Substitutions in an antibody Fv against a peptidyl-prolyl isomerase

The target is a peptidyl-prolyl cis-trans isomerase from Gammaproteobacteria: MIRFETSHGAFVVELFPKEAPITVENFQRYVDDGHFDGTIFHRIVPGFVIQGGGFTADFVNKRTRAPISNEAQNGLKNLRGTLSMARTSDINSATSQFFVNLADNAFLDHGPRDFGYAVFGRSPYGC

The starting Fv, numbered sequentially along each chain: VH: QVQLQQSGSEMARPGASVKLPCKASGDTFTSYFLHWVKQRHGHGPEWIGNIYPPEGLTNYAEKFKNKVTLTVDRSSRTVYMHLSRLTSEDSAVYYCTRGRGDAYLAYWGQGTSLTVSS VL: DILMTQTPLSLPVSLGDQASISCRSSQNLFYSPLGDNLEWYLQRPGQSPKLLIYKVSNRASGVPDRFSGSGSGTDFTLKISRVEAEDLGIYYCFQDTGKSITFGGGTKLEIK

In silico complex, binder last:
């Protein structure tokens, strides 16, 4: 369980280290380094996602560690309230940015239209 | 540098099948979907489908599901697009293309011109 | 599928003119995992398409700064501040929302 104090309030995240060991280790390292301090949710799309973990309030992109392998085939679904890793068109490009699913976003899952986006946690209730 | 090498011209008769190669260099075969695009003369491009070479995962536009099959030969670093039951409507230029970072279709092959004619 | 409508279909210009090309989507493009997946391409006669702009406003490597993209939601614009001979050809917009992938019908930039 991890608690985030954000510009949009506080929320708690439960991580899934069994299903997403690489992703959870990476996320935990960013947490332990204080990387998310001062970051914002820079992209908010109602009914879809909120995305953060990369930019400060001044829209400066924080430096990241090397990218990680994509664990989207771990069997977890992009259901409302889950956390997934953001990335580029490079399947294995996730670093620190993540998004919270605001709906059941099945098209983000492994297989339907893309390799998918790795679910690694959930927020069990709203902020 | 990423390069996507395609054959220049292919000829086929109606009812036949054809197999169009796209040979890729660089990191294409480890981290990127390879996309295929059809462009008939005088028309805009149409997205056909894609393949993720490490796993052979494929997706097709509905229009092309029963026309196209994408396969990969990892040893030759080549993706193949198989077009079946050819008609004159299949005469077009076919491009393979892939992303780069935030861009979806950044690198393009030179295209293969397919002519289906008796 | 999301319809991408380009206007004008043909844009006659003199060299050195400004040019402006519009692309309108039938649905809001914000629902893409990568964000605003709106791209612009130039296709010169006999050549494959070349990426000019990605994510609405970012110039691809090697693309001159006379090219600029703007817009959001359903309305997008490509501008060329000073048209050069190498800019002539057909321009296409493109979108990928994760649910569909489509191109615009094209705008031909040609000499008056």
């Amino acid at each position: 369980m991890i608690r985030f104090e954000t510009s949009h309030g506080a929320f708690v995240v439960e991580l899934f280290p069994k299903e997403a060991p690489i992703t959870v280790e990476n996320f935990q390292r960013y947490v332990d380094d204080g990387h998310f301090d001062g970051t914002i949710f820079h992209r908010i799309v109602p009914g879809f996602v909120i995305q953060g973990g990369g930019f400060t309030a001044d829209f400066v992109n924080k430096r990241t560690r090397a990218p990680i392998s994509n664990e989207a085939q771990n069997g977890l679904k992009n259901l409302r309230g889950t956390l997934s890793m953001a990335r580029t068109s490079d399947i294995n490009s996730a670093t620190s940015q993540f998004f919270v699913n605001l709906a059941d976003n099945a098209f983000l899952d492994h297989g339907p239209r893309d390799f998918g986006y790795a679910v690694f946690g959930r927020s069990p209730y709203g902020c | 540098q990423v390069q996507l090498q395609q054959s220049g011209s292919e000829m086929a008769r109606p009812g036949a099948s054809v197999k169009l190669p796209c040979k890729a260099s660089g990191d294409t075969f480890t981290s990127y979907f390879l996309h295929w695009v059809k462009q008939r003369h005088g028309h805009g491009p149409e997205w056909i489908g894609n393949i993720y070479p490490p796993e052979g995962l494929t997706n097709y536009a509905e229009k092309f599901k029963n026309k196209v099959t994408l396969t990969v030969d990892r040893s030759s670093r080549t993706v193949y697009m198989h077009l079946s039951r050819l008609t004159s409507e299949d005469s077009a230029v076919y491009y393979c293309t892939r992303g780069r970072g935030d861009a979806y279709l950044a690198y393009w092959g030179q295209g293969t011109s397919l002519t289906v004619s008796s | 599928d999301i319809l991408m409508t380009q206007t004008p279909l043909s844009l006659p210009v003199s060299l050195g003119d400004q040019a402006s090309i519009s692309c309108r989507s039938s649905q809001n493009l914000f629902y893409s995992p990568l964000g605003d997946n709106l791209e612009w391409y130039l296709q010169r006669p006999g050549q494959s398409p070349k990426l000019l702009i990605y994510k609405v406003s970012n110039r691809a490597s090697g693309v001159p700064d006379r090219f600029s993209g703007s817009g959001s939601g359903t309305d997008f614009t490509l501008k060329i501040s000073r048209v050069e001979a190498e800019d002539l050809g057909i321009y296409y917009c493109f979108q990928d929302t994760g649910k569909s992938i489509t191109f615009g019908g094209g705008t031909k930039l040609e000499i008056k």

All structures and binding outcomes here are computed predictions, not measurements.

VH F33 packs against target I91, D114 and F115, and VL Y31 against target V45 and F48. If VH F33W + VL Y31A is introduced, does binding go down?

Prediction: Yes, it drops sharply. No reliable pose emerges. Tryptophan may crowd its site, or alanine may leave a hydrophobic patch uncovered. The starting Fv remains the working design.

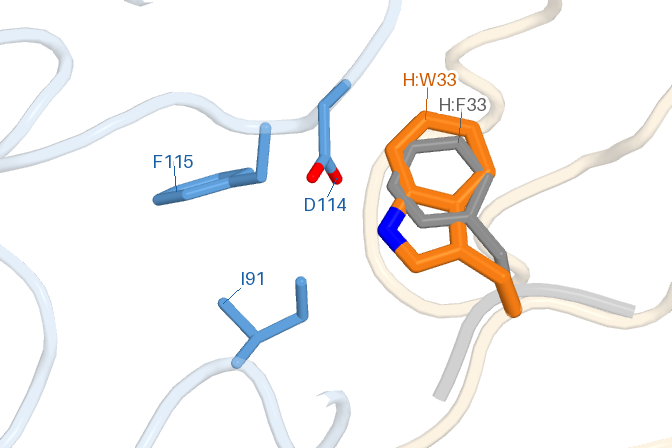
VH F33W overlaid on the earlier pose near target I91, D114 and F115, with the old side chain gray, the new orange and the target blue. Here and below, any dashes link polar atoms that lie close in one sampled model; some don't hold up in repeat predictions, and the text doesn't count them.

VH G99 only grazes target S89, which shares a loop with I91, a partner of VH F33. What happens to binding with VH F33L + G99Y?

Prediction: Binding decreases greatly. The complex cannot be modelled confidently, and neither substitution is kept. Leucine lacks the flat aromatic face, and tyrosine may not fit in a glycine's space.

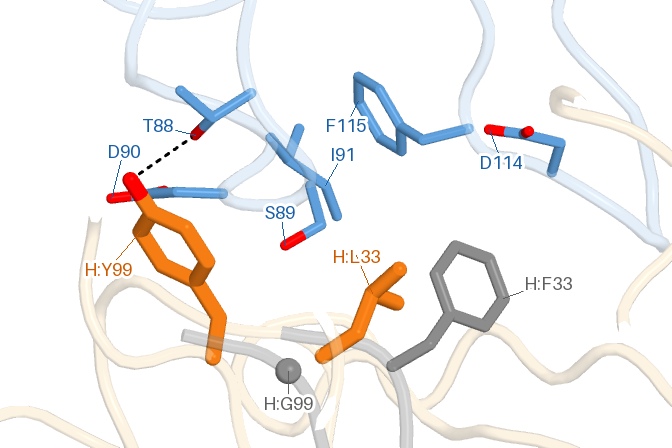
VH F33L + G99Y beside target T88 to I91, D114 and F115.

VH Y104 has no consistent target contact, and VL G35 just brushes target R43. Does VH Y104W + VL G35Q make the association less stable?

Prediction: No, it becomes more stable. VH W104 packs against target S89 and VL Q35 against R43, though VL F30 loses its packing on V45. Either larger side chain may help by filling spare space. This becomes the working design.

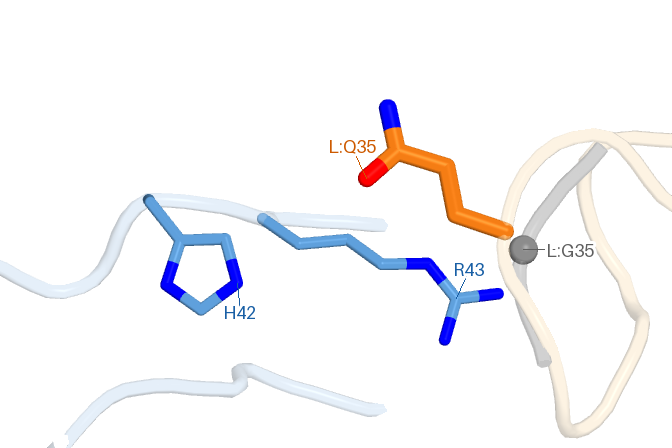
VL G35Q with target H42 and R43.

In CDR-L3, VL T97 lightly touches target F107, and the VL G98 backbone hydrogen-bonds to target R113. What is the binding consequence of VL T97S + G98Q?

Prediction: Decline. Both new residues bond to R113 through their backbones, Q98 packs on F107, and VL L34 reaches target A86 and R87. However, VL P33 trades target F107 for F99, VL K99 loses F107, and VL Q35 loses R43. Glutamine may displace its neighbors. The pair is dropped.

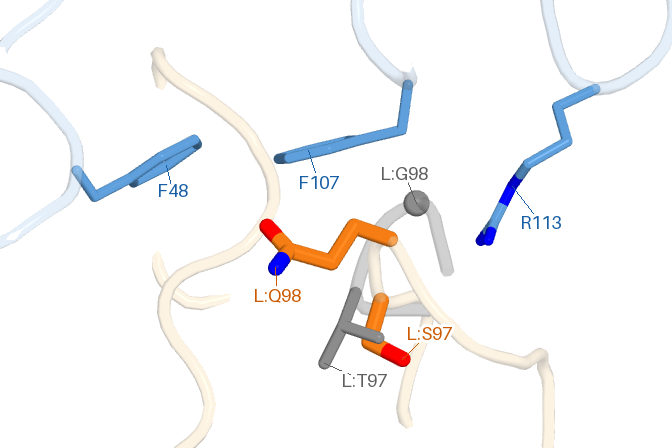
VL T97S + G98Q with target F48, F107 and R113.

The VH G101 backbone hydrogen-bonds to target T88 and S89, while VL Y31 rests on target V45 and F48. What is the verdict on VH G101S + VL Y31E?

Prediction: Strongly detrimental. No dependable pose is found, and the working design stands. A charged glutamate seems a poor match for that hydrophobic patch, though the serine may contribute.

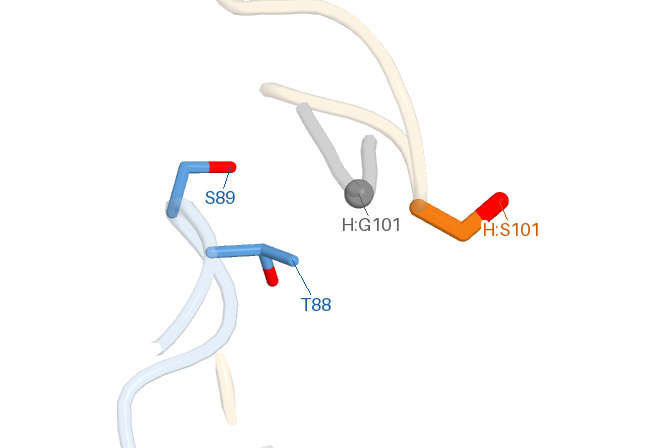
VH G101S overlaid on the earlier pose beside target T88 and S89.

VH P54 makes no lasting target contact, and VL F30 bonds to target R43 through its backbone. Is VH P54G + VL F30Q likely to hurt the interaction?

Prediction: No, it should help. VL Q30 keeps the bond and packs against target V45. VH G54 stays out of contact, but neighboring E55 gains a hydrogen bond to target H110, perhaps because glycine loosens the loop. Although VH S31 loses a bond to target N92 and VL P33 its packing on F107, both substitutions join the working design.

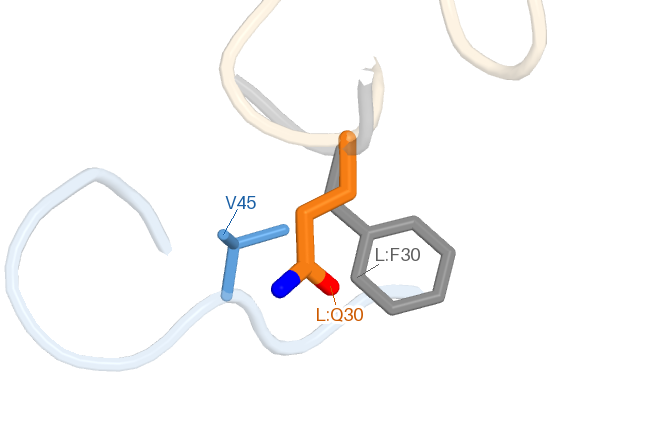
VL F30Q beside target V45.

The VL S32 backbone hydrogen-bonds to target R43, and VL G98 now only skims target F107 and R113. Does binding go down with VL S32H + G98Q?

Prediction: Yes, it drops. H32 keeps the backbone bond, Q98 packs on F107 and VH W104 reaches target T88, but VL Y31 loses V45. The added bulk may shift CDR-L1. Neither substitution is kept.

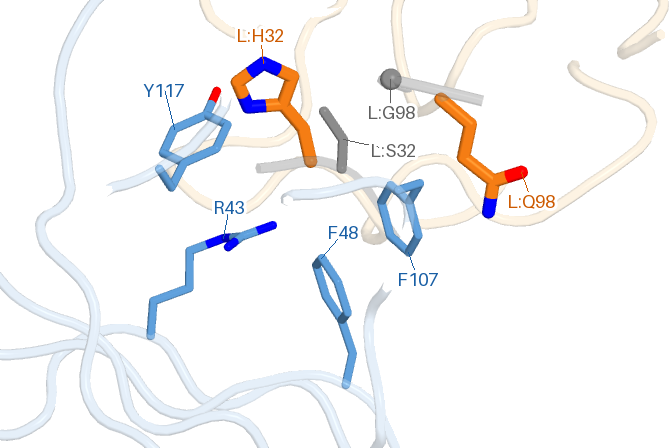
VL S32H + G98Q with target R43, F48, F107 and Y117.

What happens to binding with VL S32H alone, replacing the serine whose backbone holds target R43?

Prediction: Binding decreases. The bond survives, so the contacts do not explain the loss. Histidine is unfavorable here by itself, possibly because of its size, and serine stays.

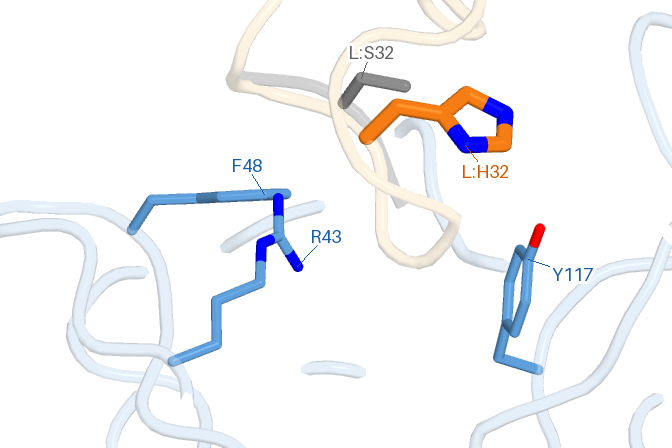
VL S32H with target R43, F48 and Y117.

VH N50, in CDR-H2, barely reaches target R113. Does VH N50H make the association less stable?

Prediction: No, it becomes more stable. H50 hydrogen-bonds to the R113 backbone, probably because its ring places a polar nitrogen where asparagine could not. As the only substitution, it earns the credit and enters the working design.

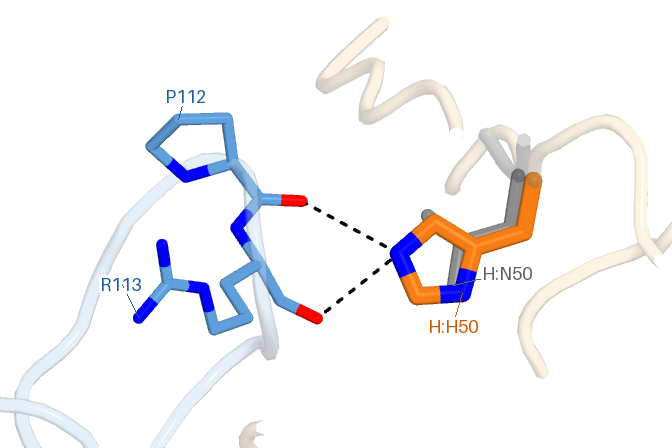
VH N50H with target P112 and R113.

VL N37 has no regular target contact, VL T97 and G98 graze target F107, and G98 also grazes R113. What verdict describes the effect of VL N37S + T97S + G98Q on binding?

Prediction: Decline. Neither serine holds a contact, and VL L34 gains target S89. Q98 again packs on F107 while VL K99 loses it, suggesting competition for that ring. The variant is set aside.

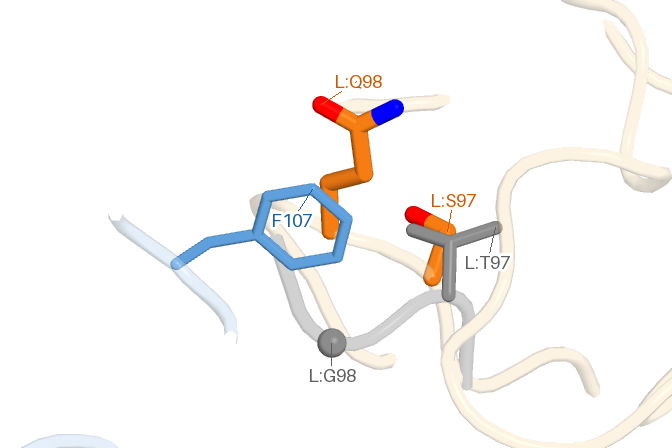
VL T97S + G98Q beside target F107.

VH E55 hydrogen-bonds to target H110 and packs on F115. The VL S32 and P33 backbones bond to target R43, and P33 lies against F107, L108 and Y117. What is the verdict on VH E55W + VL S32T + P33K?

Prediction: Strongly detrimental. The pose becomes uncertain, and nothing is carried forward. Tryptophan removes a hydrogen-bonding carboxylate and lysine brings charge to a hydrophobic site, but the causes cannot be separated.

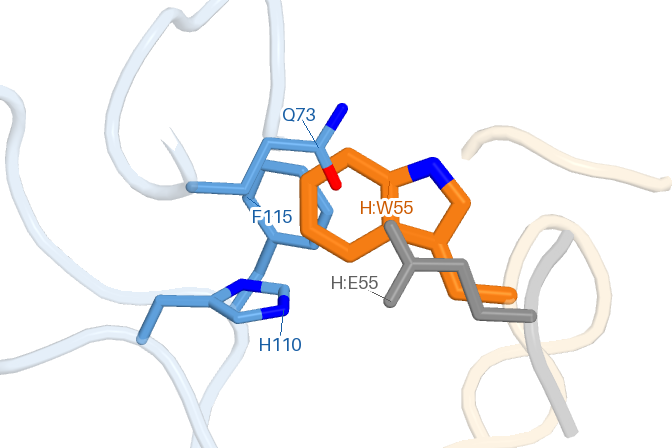
VH E55W overlaid on the earlier pose near target Q73, H110 and F115.

VH S31 pairs backbone to backbone with target I91, VH F33 packs on I91, D114 and F115, and the VH G101 backbone bonds to T88 and S89. Would VH S31N + F33Y + G101L hurt the interaction?

Prediction: Yes, it likely hurts. N31 adds hydrogen bonds to target D90 and N92, L101 keeps the backbone bonds, and VL L34 reaches target Y117. Y33 bonds to the F115 backbone but loses I91. That lost packing may outweigh the new bonds, though no substitution is isolated. The working design is unchanged.

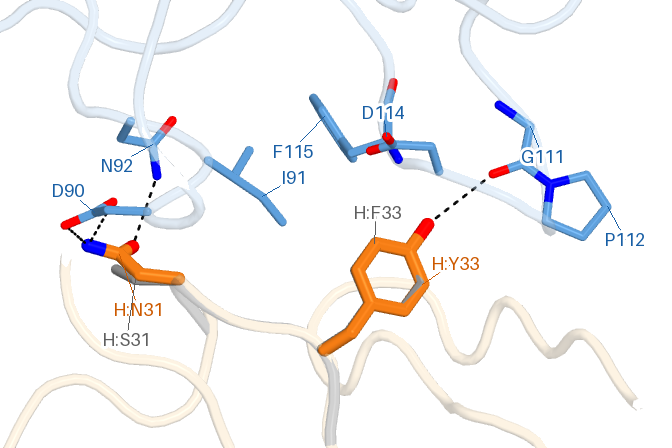
VH S31N + F33Y with target D90 to N92, G111, P112, D114 and F115.

With VH H50 in place, VL S32 still bonds to target R43, and VL G98 brushes F107 and R113. Does VL S32H + G98Q lower binding in this setting?

Prediction: Yes, it drops. H32 retains the backbone bond and Q98 packs on F107. VL Y31 keeps its contacts this time, so losing V45 cannot be the whole explanation. The pair is again dropped.

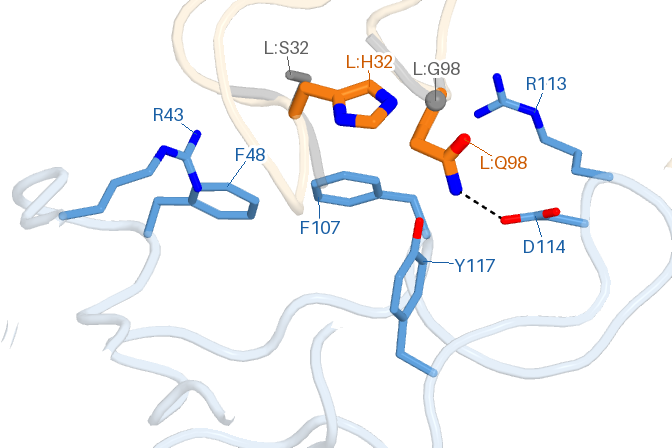
VL S32H + G98Q with target R43, F48, F107, R113, D114 and Y117.

VL T97 sits at the edge of target F107, and VL S32 bonds to target R43. What happens to binding with VL S32H + T97S?

Prediction: Binding decreases. The contacts are essentially unchanged and offer no explanation, though histidine's earlier result alone makes it the likelier cause. Neither is kept.

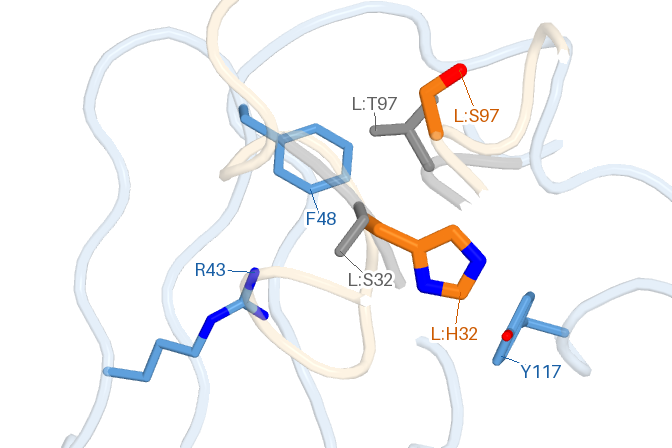
VL S32H + T97S, shown with target R43, F48 and Y117.

VH R100 lightly touches target S89, VL Q35 packs on target R43, and VL N37 has no persistent contact. Does VH R100K + VL Q35G + N37S make the association less stable?

Prediction: No, it becomes more stable. K100 only grazes S89, the restored G35 only grazes R43, and S37 stays out of contact. Yet VL Y31 gains a hydrogen bond to the backbone of target P46, so smaller side chains may let CDR-L1 settle better. All three are kept, and Q35 appears dispensable in this setting.

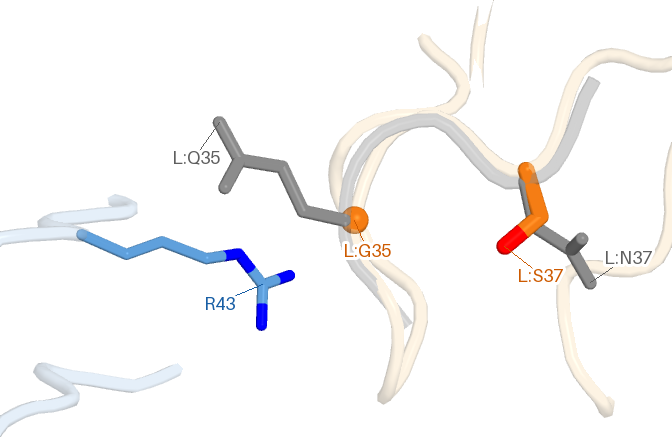
VL Q35G + N37S beside target R43.

This variant is the best overall, with a confidently modelled interface and far better predicted binding than the start. It carries VH N50H + P54G + R100K + Y104W and VL F30Q + N37S.

Final design: VH: QVQLQQSGSEMARPGASVKLPCKASGDTFTSYFLHWVKQRHGHGPEWIGHIYPGEGLTNYAEKFKNKVTLTVDRSSRTVYMHLSRLTSEDSAVYYCTRGKGDAWLAYWGQGTSLTVSS VL: DILMTQTPLSLPVSLGDQASISCRSSQNLQYSPLGDSLEWYLQRPGQSPKLLIYKVSNRASGVPDRFSGSGSGTDFTLKISRVEAEDLGIYYCFQDTGKSITFGGGTKLEIK

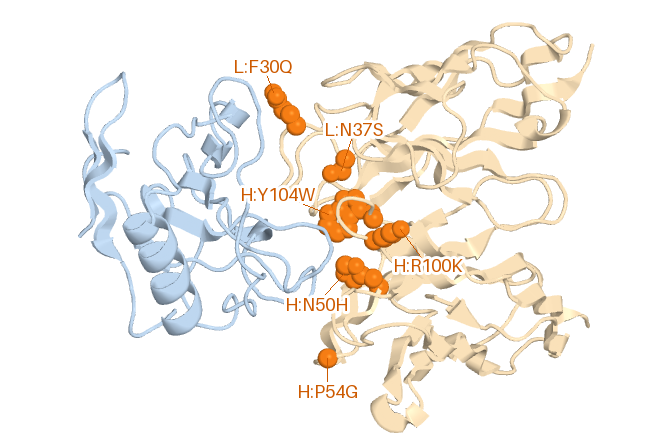
The final complex, with the target pale blue, the binder pale orange and side chains that differ from the start as orange spheres.

The predictions favor aromatic packing framed by hydrogen bonds involving backbone. On VH, that means F33 and Y52 against target I91 and F115, H50 bonding to the R113 backbone, and E55 reaching H110. The target's S89 to I91 stretch is held by the backbones of VH S31, G101 and A103, with Y32 and W104 packed alongside. On VL, the backbones of Q30, S32 and P33 hold target R43. VL Y31 covers target V45 and F48, P33 meets L108 and Y117, and K99 lies against F107.

The clearest thing to avoid is histidine at VL 32. Replacing VH F33 or G101, replacing VL Y31 or P33, and placing glutamine at VL 98 also accompany weaker predicted binding, although only in combinations. Extra contacts do not appear to help when they come at the cost of established packing.